# Reshaping a nanobody against CLEC12B

The nanobody covered a patch of strands and loops on C-type lectin domain family 12 member B (CLEC12B) from Laurasiatheria, where aromatic side chains lay among charged and polar ones. Every structure and binding effect here came from a model's prediction, with nothing measured.

Target sequence: MEEEFLKAQISNLLMTQGQIAIKLCRELIIHTSDHRCNPCPKTWQWYQKSCYYFATNEEKTWSNSRKNCMDKNSTLVKIDSLEEKDFLKSQPFPKFSFFWLGLSWDPSGRSWLWEDGSVPSPFLFGTKEYAQTNGSKRCAYFQKGNVYLSRCSAEISWVCEKTAALVKIDDLD

Starting nanobody: QVQLQESGGGLVQAGGSLRLSCAASGNTFRINTMGWYRQAPGKEREFVAAIARDIPPNYADSVKGRFTISRDNAKNTVYLQMNSLKPEDTAVYYCASGNDQYWGQGTQVTVSS

Structure prediction before any mutation:
């Protein structure tokens, strides 16, 4: 039996385990309270189909923030919609922060790209900032509903995002 | 652990100026972002200004053009120069750091008509 077959079986079992945990959580809410079944790990914020980790107590470079998110099976936050932008803008932080987005300059294609390789929607930038790079400003950050550019070596807070649909039983409260 | 200490508040007439300071002490090598919030009586705490290394200062719309935030990295101190003060600027001003959960204790600014 090849290693690839075993990896596929493990993946299927983990998905089934997560689905069972969600179903059990829903049953408990029906019988005990009006609490919603939260698919996100402890300390992560649930919104729509995503879980968000707000790194408000630490500041890192863009690359180190990305590595931190990867270690959490996540990516730096990607803003897909105006609703998501408004959600991020409305979040109460214990302190104000600049926070890194998963958006950086790709010199090979001469464009700004999310970590998944997609192009950011025009609603994120004003008309001018995204159209050019300031040589050294190759990473994007978010504050108060606006996207700004900075040197990737700046050390600020970050936000990780991952899909809420993939929740391990160990991550449930 | 970082401690933040505000100073420079007081009573001033409308149109006047004040300069607030926030000194960071303790394990300060991790301090990059610092800034100011304010809270008037009966209102929610609101953002005023923030500064970080390699990040341009950012301001609340209500204070743009009147307030200037600056930083002395050697002293780990942030300053808020407040010009053309209005009675609406009356509040307790709090210093905050981006890599610490602590707020400063606050300094009162009162702008009289």
């Amino acid at each position: 039996m090849e290693e690839e077959f075993l990896k596929a079986q493990i993946s299927n079992l983990l998905m089934t385990q997560g689905q069972i945990a969600i179903k059990l959580c829903r049953e408990l809410i029906i019988h005990t309270s009006d609490h919603r079944c939260n698919p996100c790990p402890k300390t992560w914020q649930w919104y729509q189909k995503s879980c968000y980790y707000f790194a408000t107590n630490e500041e890192k470079t863009w690359s180190n923030s990305r590595k931190n998110c990867m270690d959490k099976n996540s990516t730096l936050v990607k803003i897909d919609s105006l609703e998501e932008k408004d959600f991020l803008k409305s979040q109460p932080f214990p302190k104000f922060s600049f926070f890194w987005l998963g958006l950086s300059w790709d010199p090979s294609g001469r464009s700004w790209l999310w970590e998944d390789g997609s192009v950011p929607s025009p609603f994120l930038f004003g008309t001018k900032e995204y159209a050019q790079t300031n040589g050294s400003k190759r990473c994007a950050y978010f504050q108060k509903g606006n996207v700004y550019l900075s040197r990737c070596s700046a050390e600020i807070s970050w936000v990780c995002e991952k899909t809420a649909a993939l929740v391990k039983i160990d991550d449930l409260d | 652990q970082v401690q933040l200490q505000e100073s420079g508040g007081g009573l001033v007439q409308a149109g006047g100026s004040l300069r607030l300071s926030c000194a960071a002490s303790g394990n300060t090598f991790r301090i990059n972002t610092m800034g100011w919030y304010r809270q008037a009586p009966g209102k929610e705490r609101e953002f005023v200004a923030a500064i970080a290394r390699d990040i341009p200062p950012n301001y609340a719309d209500s204070v743009k053009g009147r307030f200037t935030i600056s930083r002395d990295n050697a002293k780990n101190t942030v300053y808020l120069q407040m010009n053309s003060l209005k009675p609406e600027d009356t509040a307790v001003y709090y210093c905050a750091s981006g890599n610490d959960q602590y707020w400063g204790q606050g300094t009162q600014v009162t702008v009289s008509s």

Numbering runs sequentially along each chain, not by an antibody scheme. Replacements were always in the nanobody, and each mutant was built on and compared with the baseline, the best design up to that point.

## Asn32→Arg + Tyr102→Asp

Predicted affinity fell, and the model could not place the nanobody reliably. In CDR1, Asn32 had hydrogen-bonded to the target's Glu59 and Glu155 backbone, while the backbone of CDR3's Tyr102 bonded to the target's Lys95. Both new charges looked complementary to those partners, but charge matching alone was apparently insufficient.

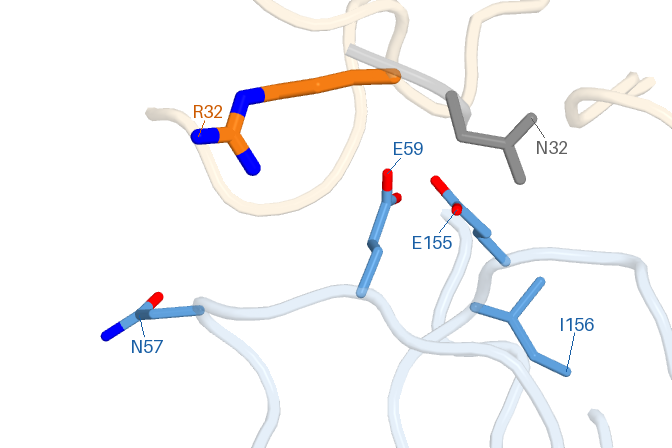
Asn32→Arg near the target's Glu59 and Glu155, with the old side chain gray, the new one orange and target residues blue. These views use one predicted model apiece and draw its polar contacts as dashes; only those that persist from model to model count as bonds in the text.

## Ala50→Ile + Tyr59→Trp + Gln101→Trp

This mutant was far less likely to bind, by the model, and had no dependable pose. Ala50 in CDR2 had rested on the target's Phe96 and Phe98, Tyr59 had bonded through its backbone to the target's Lys144, and Gln101 had touched the target's Asn57. All three grew, so crowding was plausible.

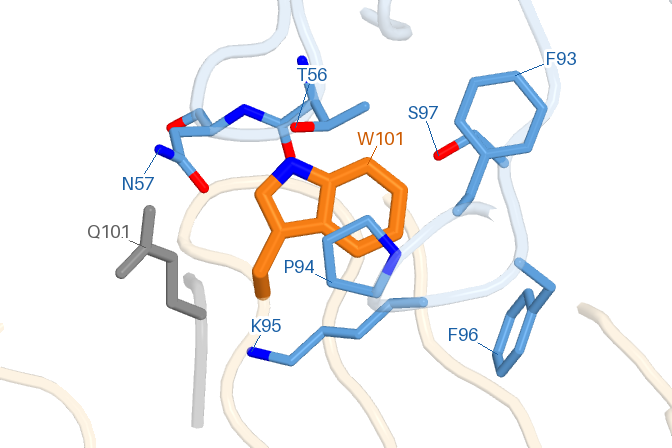
Gln101→Trp, overlaid on the earlier pose, near the target's Asn57 and Lys95.

## Arg30→Asn + Asp54→Lys

Predicted affinity dropped sharply, leaving the binding mode uncertain. Arg30 in CDR1 had only grazed the target, whereas Asp54 in CDR2 made a backbone hydrogen bond to the target's Ser150. Lysine there may have been repelled by the target's nearby Arg151.

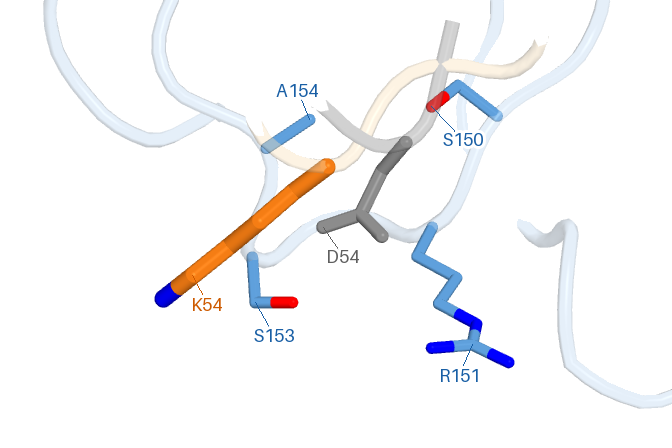
Asp54→Lys beside the target's Ser150 and Arg151.

## Asn58→Ala + Gly98→Val + Asn99→Ala

The mutant was predicted to bind more tightly and became the baseline. Gly98 in CDR3 had hardly reached the target, but valine packed against the target's Asn57, Glu58, Glu59 and Phe96. In CDR2, Ala58 gave up a hydrogen bond to the target's Gln143 while adding contact with the target's Phe98.

The added packing probably outweighed the losses, which included position 99's contact with the target's Glu59 and Asp54's bond to the target's Ser150. No replacement was tested alone, so the credit was shared.

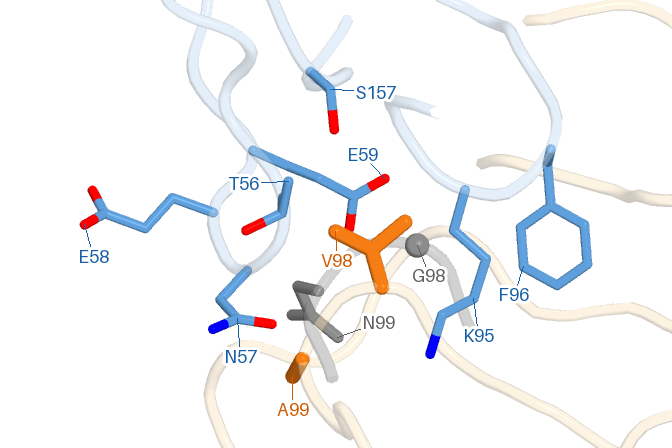
Gly98→Val + Asn99→Ala near the target's Asn57, Glu59 and Phe96.

## Asp54→Val + Ser97→Tyr + Tyr102→His

These replacements were predicted to destabilize the complex severely, and no convincing pose emerged. Asp54 and Tyr102 had little contact in this baseline, but Ser97 in CDR3 bonded through its backbone to the target's Lys95. A bulky ring may have displaced that backbone.

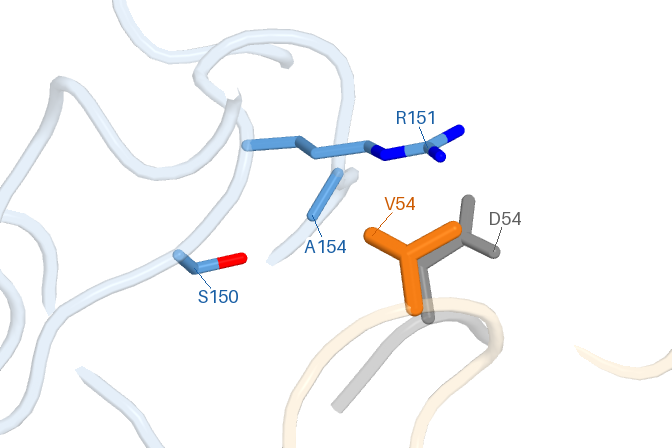
Asp54→Val near the target's Ser150, Arg151 and Ala154.

## Asn32→Tyr + Thr33→Leu + Val98→Ser

The model rated binding much less likely and found no trustworthy arrangement. Thr33 in CDR1 had hydrogen-bonded to the target's Glu59 through both backbone and hydroxyl while packing on the target's Phe96 and Phe98. Leucine lacked that hydroxyl, serine offered less packing surface than Val98, and tyrosine replaced Asn32's bonding amide. Any of these could have mattered.

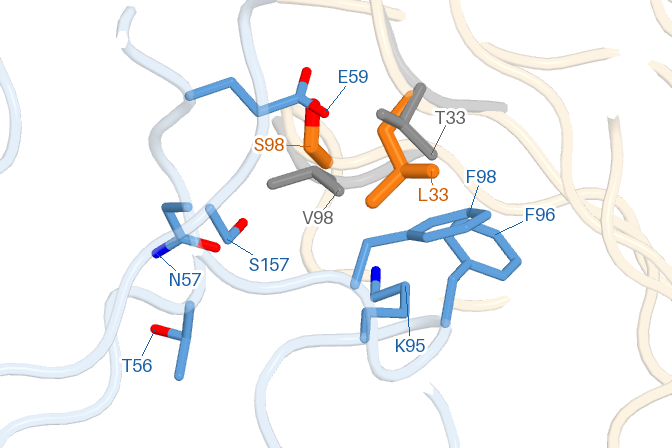
Thr33→Leu + Val98→Ser, overlaid on the earlier pose, near the target's Glu59, Phe96 and Phe98.

## Gly35→Leu + Ile55→Glu + Val98→Asn

This combination was expected to hurt badly, and its placement was unresolved. Ile55 in CDR2 had nestled against the target's Phe98, Tyr141, Ala154 and Ile156, a hydrophobic patch where burying a carboxylate would probably be costly. Asparagine also made position 98 polar, and leucine added bulk in CDR1 near the target's Phe96.

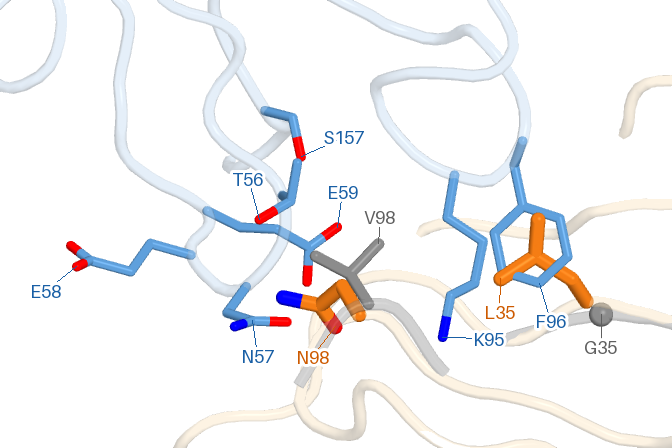
Val98→Asn + Gly35→Leu, overlaid on the earlier pose, near the target's Glu59 and Phe96.

## Asn32→Gln + Ala50→Gly

Predicted binding was much weaker. The longer Gln32 touched the target's Glu59 and Glu155 but lost the hydrogen bond to the latter's backbone. Gly50 lost alanine's packing on the target's Phe96 and Phe98, and Asp100's bond to the target's Lys95 also went. Even a single methylene or methyl group seemed to matter here.

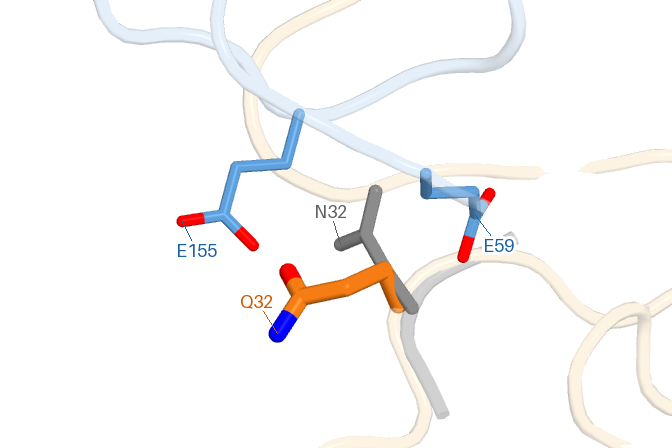
Asn32→Gln beside the target's Glu59 and Glu155.

## Thr33→Tyr + Met34→Trp + Val98→Ser

Predicted affinity fell steeply, with no credible docking. Met34 had only brushed the target's Phe96, but the close-fitting Thr33 and Val98 were again replaced together. Two large rings may also have distorted CDR1.

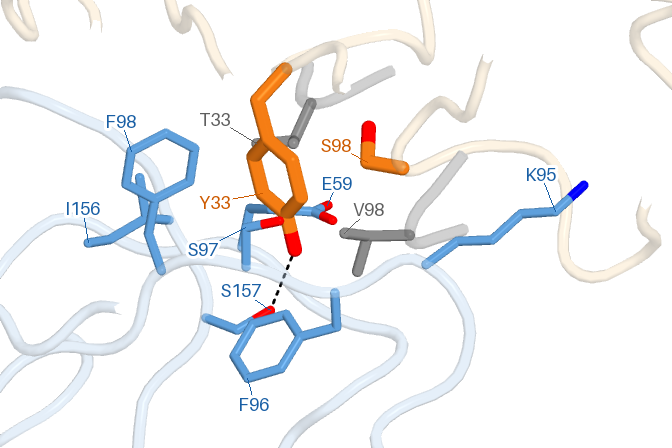
Thr33→Tyr + Val98→Ser near the target's Glu59, Phe96 and Phe98.

## Arg30→Ile + Ile55→Pro

The pair was predicted to weaken binding greatly, and the model settled on no clear pose. Arg30 was peripheral, making position 55 the likelier cause. Proline would restrict the CDR2 backbone and could hardly match isoleucine's reach into the hydrophobic patch.

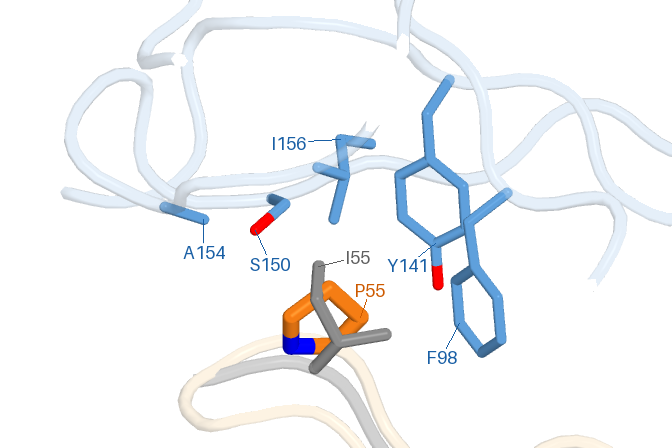
Ile55→Pro near the target's Phe98, Tyr141 and Ile156.

## Asn32→Ser + Ala96→Met

This mutant was less likely to bind, by the model. The shorter Ser32 lost the bond to the target's Glu155 backbone, and Met96 in CDR3 gained no firm contact. Ser97 and Asp100 both lost their backbone bonds to the target's Lys95, suggesting that CDR3 had shifted.

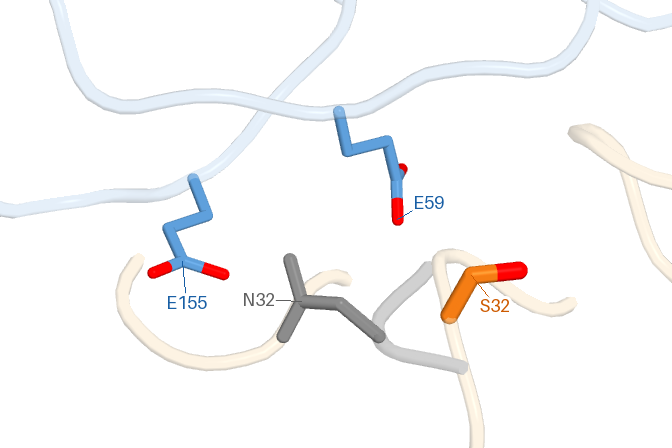
Asn32→Ser beside the target's Glu59 and Glu155.

## Pro56→Arg + Gln101→Lys

Predicted affinity rose, and both replacements were carried into a new baseline. Pro56 in CDR2 had made only glancing contact. Arg56 formed backbone hydrogen bonds to the target's Tyr141 and Gln143 and packed against the target's Tyr148, while Asp54 regained its bond to the target's Ser150.

Proline has no backbone NH, so replacing it plausibly let this stretch pair with the target's strand. Lys101 lost glutamine's contact with the target's Asn57 and added little, although the two effects were never separated.

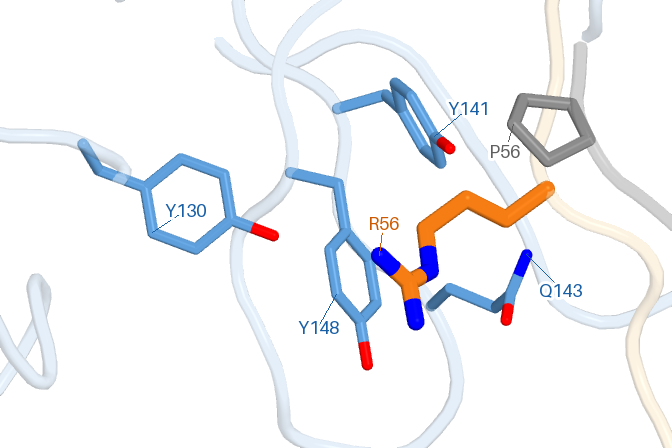
Pro56→Arg beside the target's Tyr141, Gln143 and Tyr148.

## Asn32→Gln + Arg56→Tyr + Ser97→Arg

The complex was predicted to be far less stable. Tyr56 kept arginine's backbone bonds and packing, which pointed to trouble elsewhere. Gln32 again missed the target's Glu155 backbone, and Arg97 lost the bond to the target's Lys95, as did framework Tyr37. An arginine close to that lysine may have been too large or too positive.

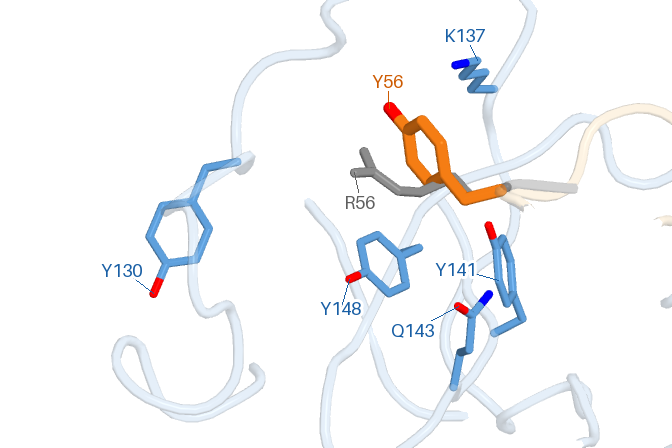
Arg56→Tyr beside the target's Tyr141, Gln143 and Tyr148.

## Asn32→Arg + Asp54→Glu + Val98→Ile

This mutant was predicted to bind more weakly. Glu54 retained the backbone bond to the target's Ser150, and Ile98 kept valine's contacts except with the target's Glu58. Arg32 leaned on the target's Glu59 without forming a salt bridge and gave up the bond to the target's Glu155, perhaps the costlier change.

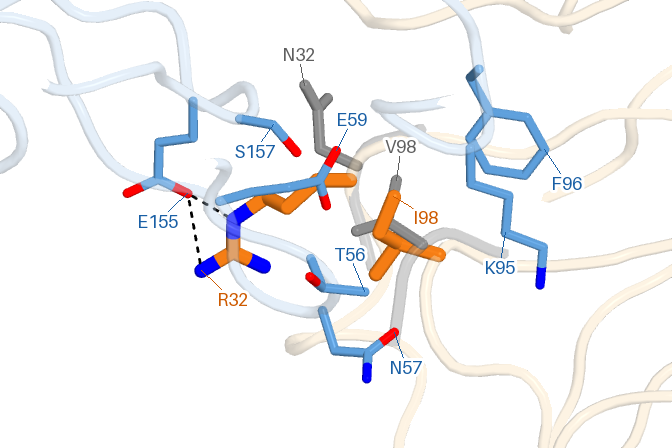
Val98→Ile + Asn32→Arg near the target's Glu59, Phe96 and Glu155.

## Gly35→Lys + Asp100→Asn

These replacements were expected to hurt considerably. Lys35 found no firm partner, Asn100 in CDR3 lost the backbone bond to the target's Lys95, and Thr33 lost part of its hold on the target's Glu59 and Phe96. A long, charged side chain at 35 may have disturbed the center, which a new salt bridge from Asp54 to the target's Arg151 did not offset.

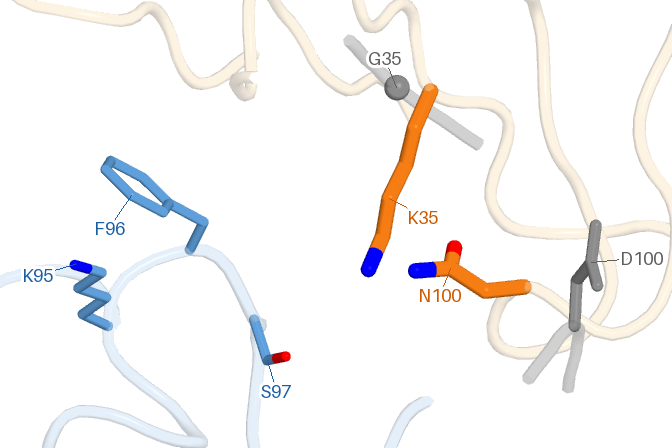
Gly35→Lys + Asp100→Asn near the target's Lys95 and Phe96.

## Arg30→Gly + Arg53→Glu + Asp100→Gly

Predicted affinity was essentially unchanged, and the baseline stayed. Glu53 in CDR2 formed a salt bridge with the target's Arg151, while Gly100 and Ser97 lost their backbone bonds to the target's Lys95. Gain and loss may have canceled, and Arg30's side chain appeared dispensable.

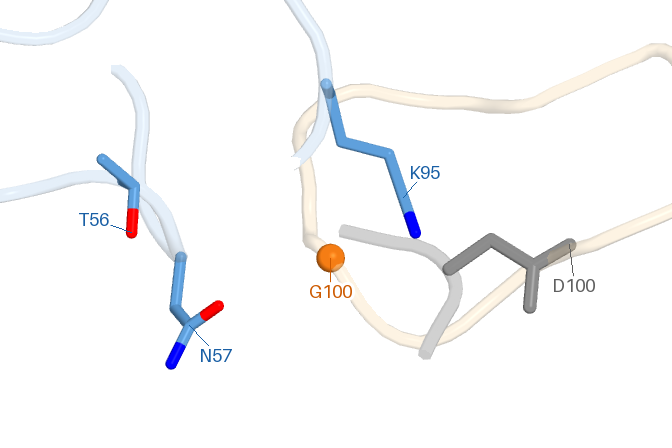
Asp100→Gly near the target's Asn57 and Lys95.

## Ala50→Val + Ala52→Trp + Ser97→Gly

Binding became far less likely, by the model, which offered no reliable pose. Both CDR2 alanines had lain against the target's Phe98, probably leaving little room for larger side chains. Glycine may also have loosened the CDR3 backbone beside the target's Lys95.

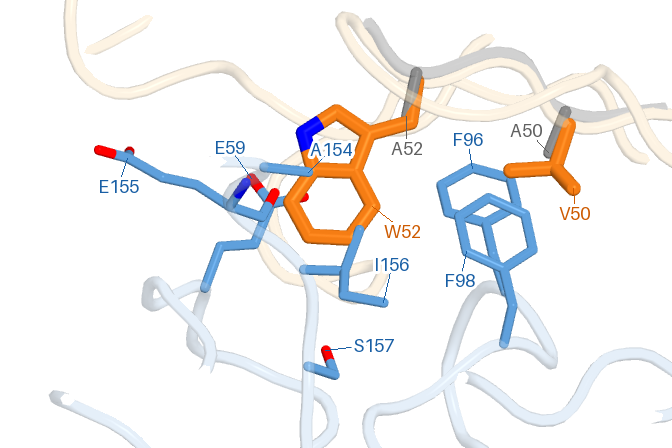
Ala52→Trp + Ala50→Val, overlaid on the earlier pose, near the target's Phe96 and Phe98.

## Asn32→Thr + Ala50→Gly + Arg56→Asn

Predicted affinity fell a long way. Thr32 preserved the bond to the target's Glu155 backbone and added one to the target's Glu59, so the cause probably lay in CDR2. Gly50 again withdrew from the phenylalanines, and Asn56 kept its bond to the target's Gln143 but lost the target's Tyr141 and Tyr148.

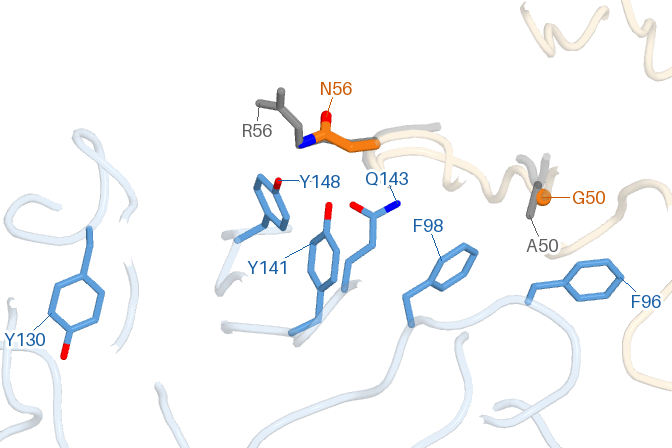
Arg56→Asn + Ala50→Gly near the target's Phe96, Phe98, Tyr141 and Tyr148.

## The final design and the target's preferences

The best design carried Pro56→Arg + Asn58→Ala + Gly98→Val + Asn99→Ala + Gln101→Lys. It was predicted to bind far more tightly than the start, with moderate confidence in the modeled interface.

Final nanobody: QVQLQESGGGLVQAGGSLRLSCAASGNTFRINTMGWYRQAPGKEREFVAAIARDIRPAYADSVKGRFTISRDNAKNTVYLQMNSLKPEDTAVYYCASVADKYWGQGTQVTVSS

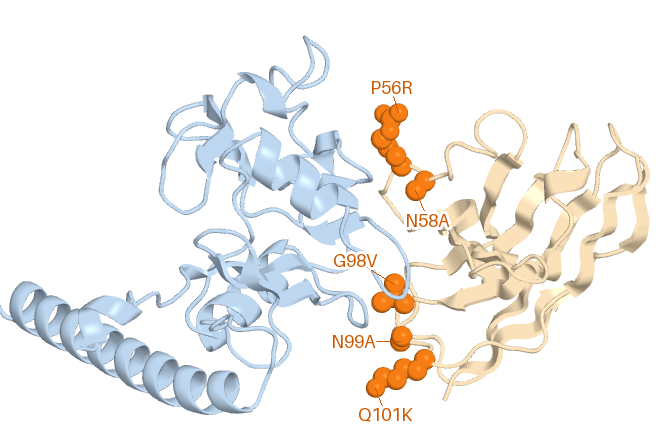
The final complex, with the target pale blue, the nanobody pale orange and side chains that differ from the start as orange spheres.

Because replacements always came in groups, each preference was an inference. The predictions favored compact nonpolar side chains around the target's Phe96 and Phe98: alanine at nanobody positions 50, 52 and 58, isoleucine at 55 and valine at 98. Framework Tyr37, Phe47 and Trp103 completed the cover over the target's Lys95 and Phe96.

Around that core, they favored short hydrogen-bonding residues, with Asn32 at the target's Glu155, Thr33 at the target's Glu59 and Ser97 at the target's Lys95. Position 56 appeared to need a free backbone NH and a side chain large enough to reach the target's Tyr148. Acidic residues at 53 or 54 could pair with the target's Arg151, though without a clear predicted benefit.

The changes to avoid, by these predictions, were bulk at 33, 35, 50, 52 or 97, glycine at 50, charge or proline at 55, polar residues at 98 and longer side chains at 32.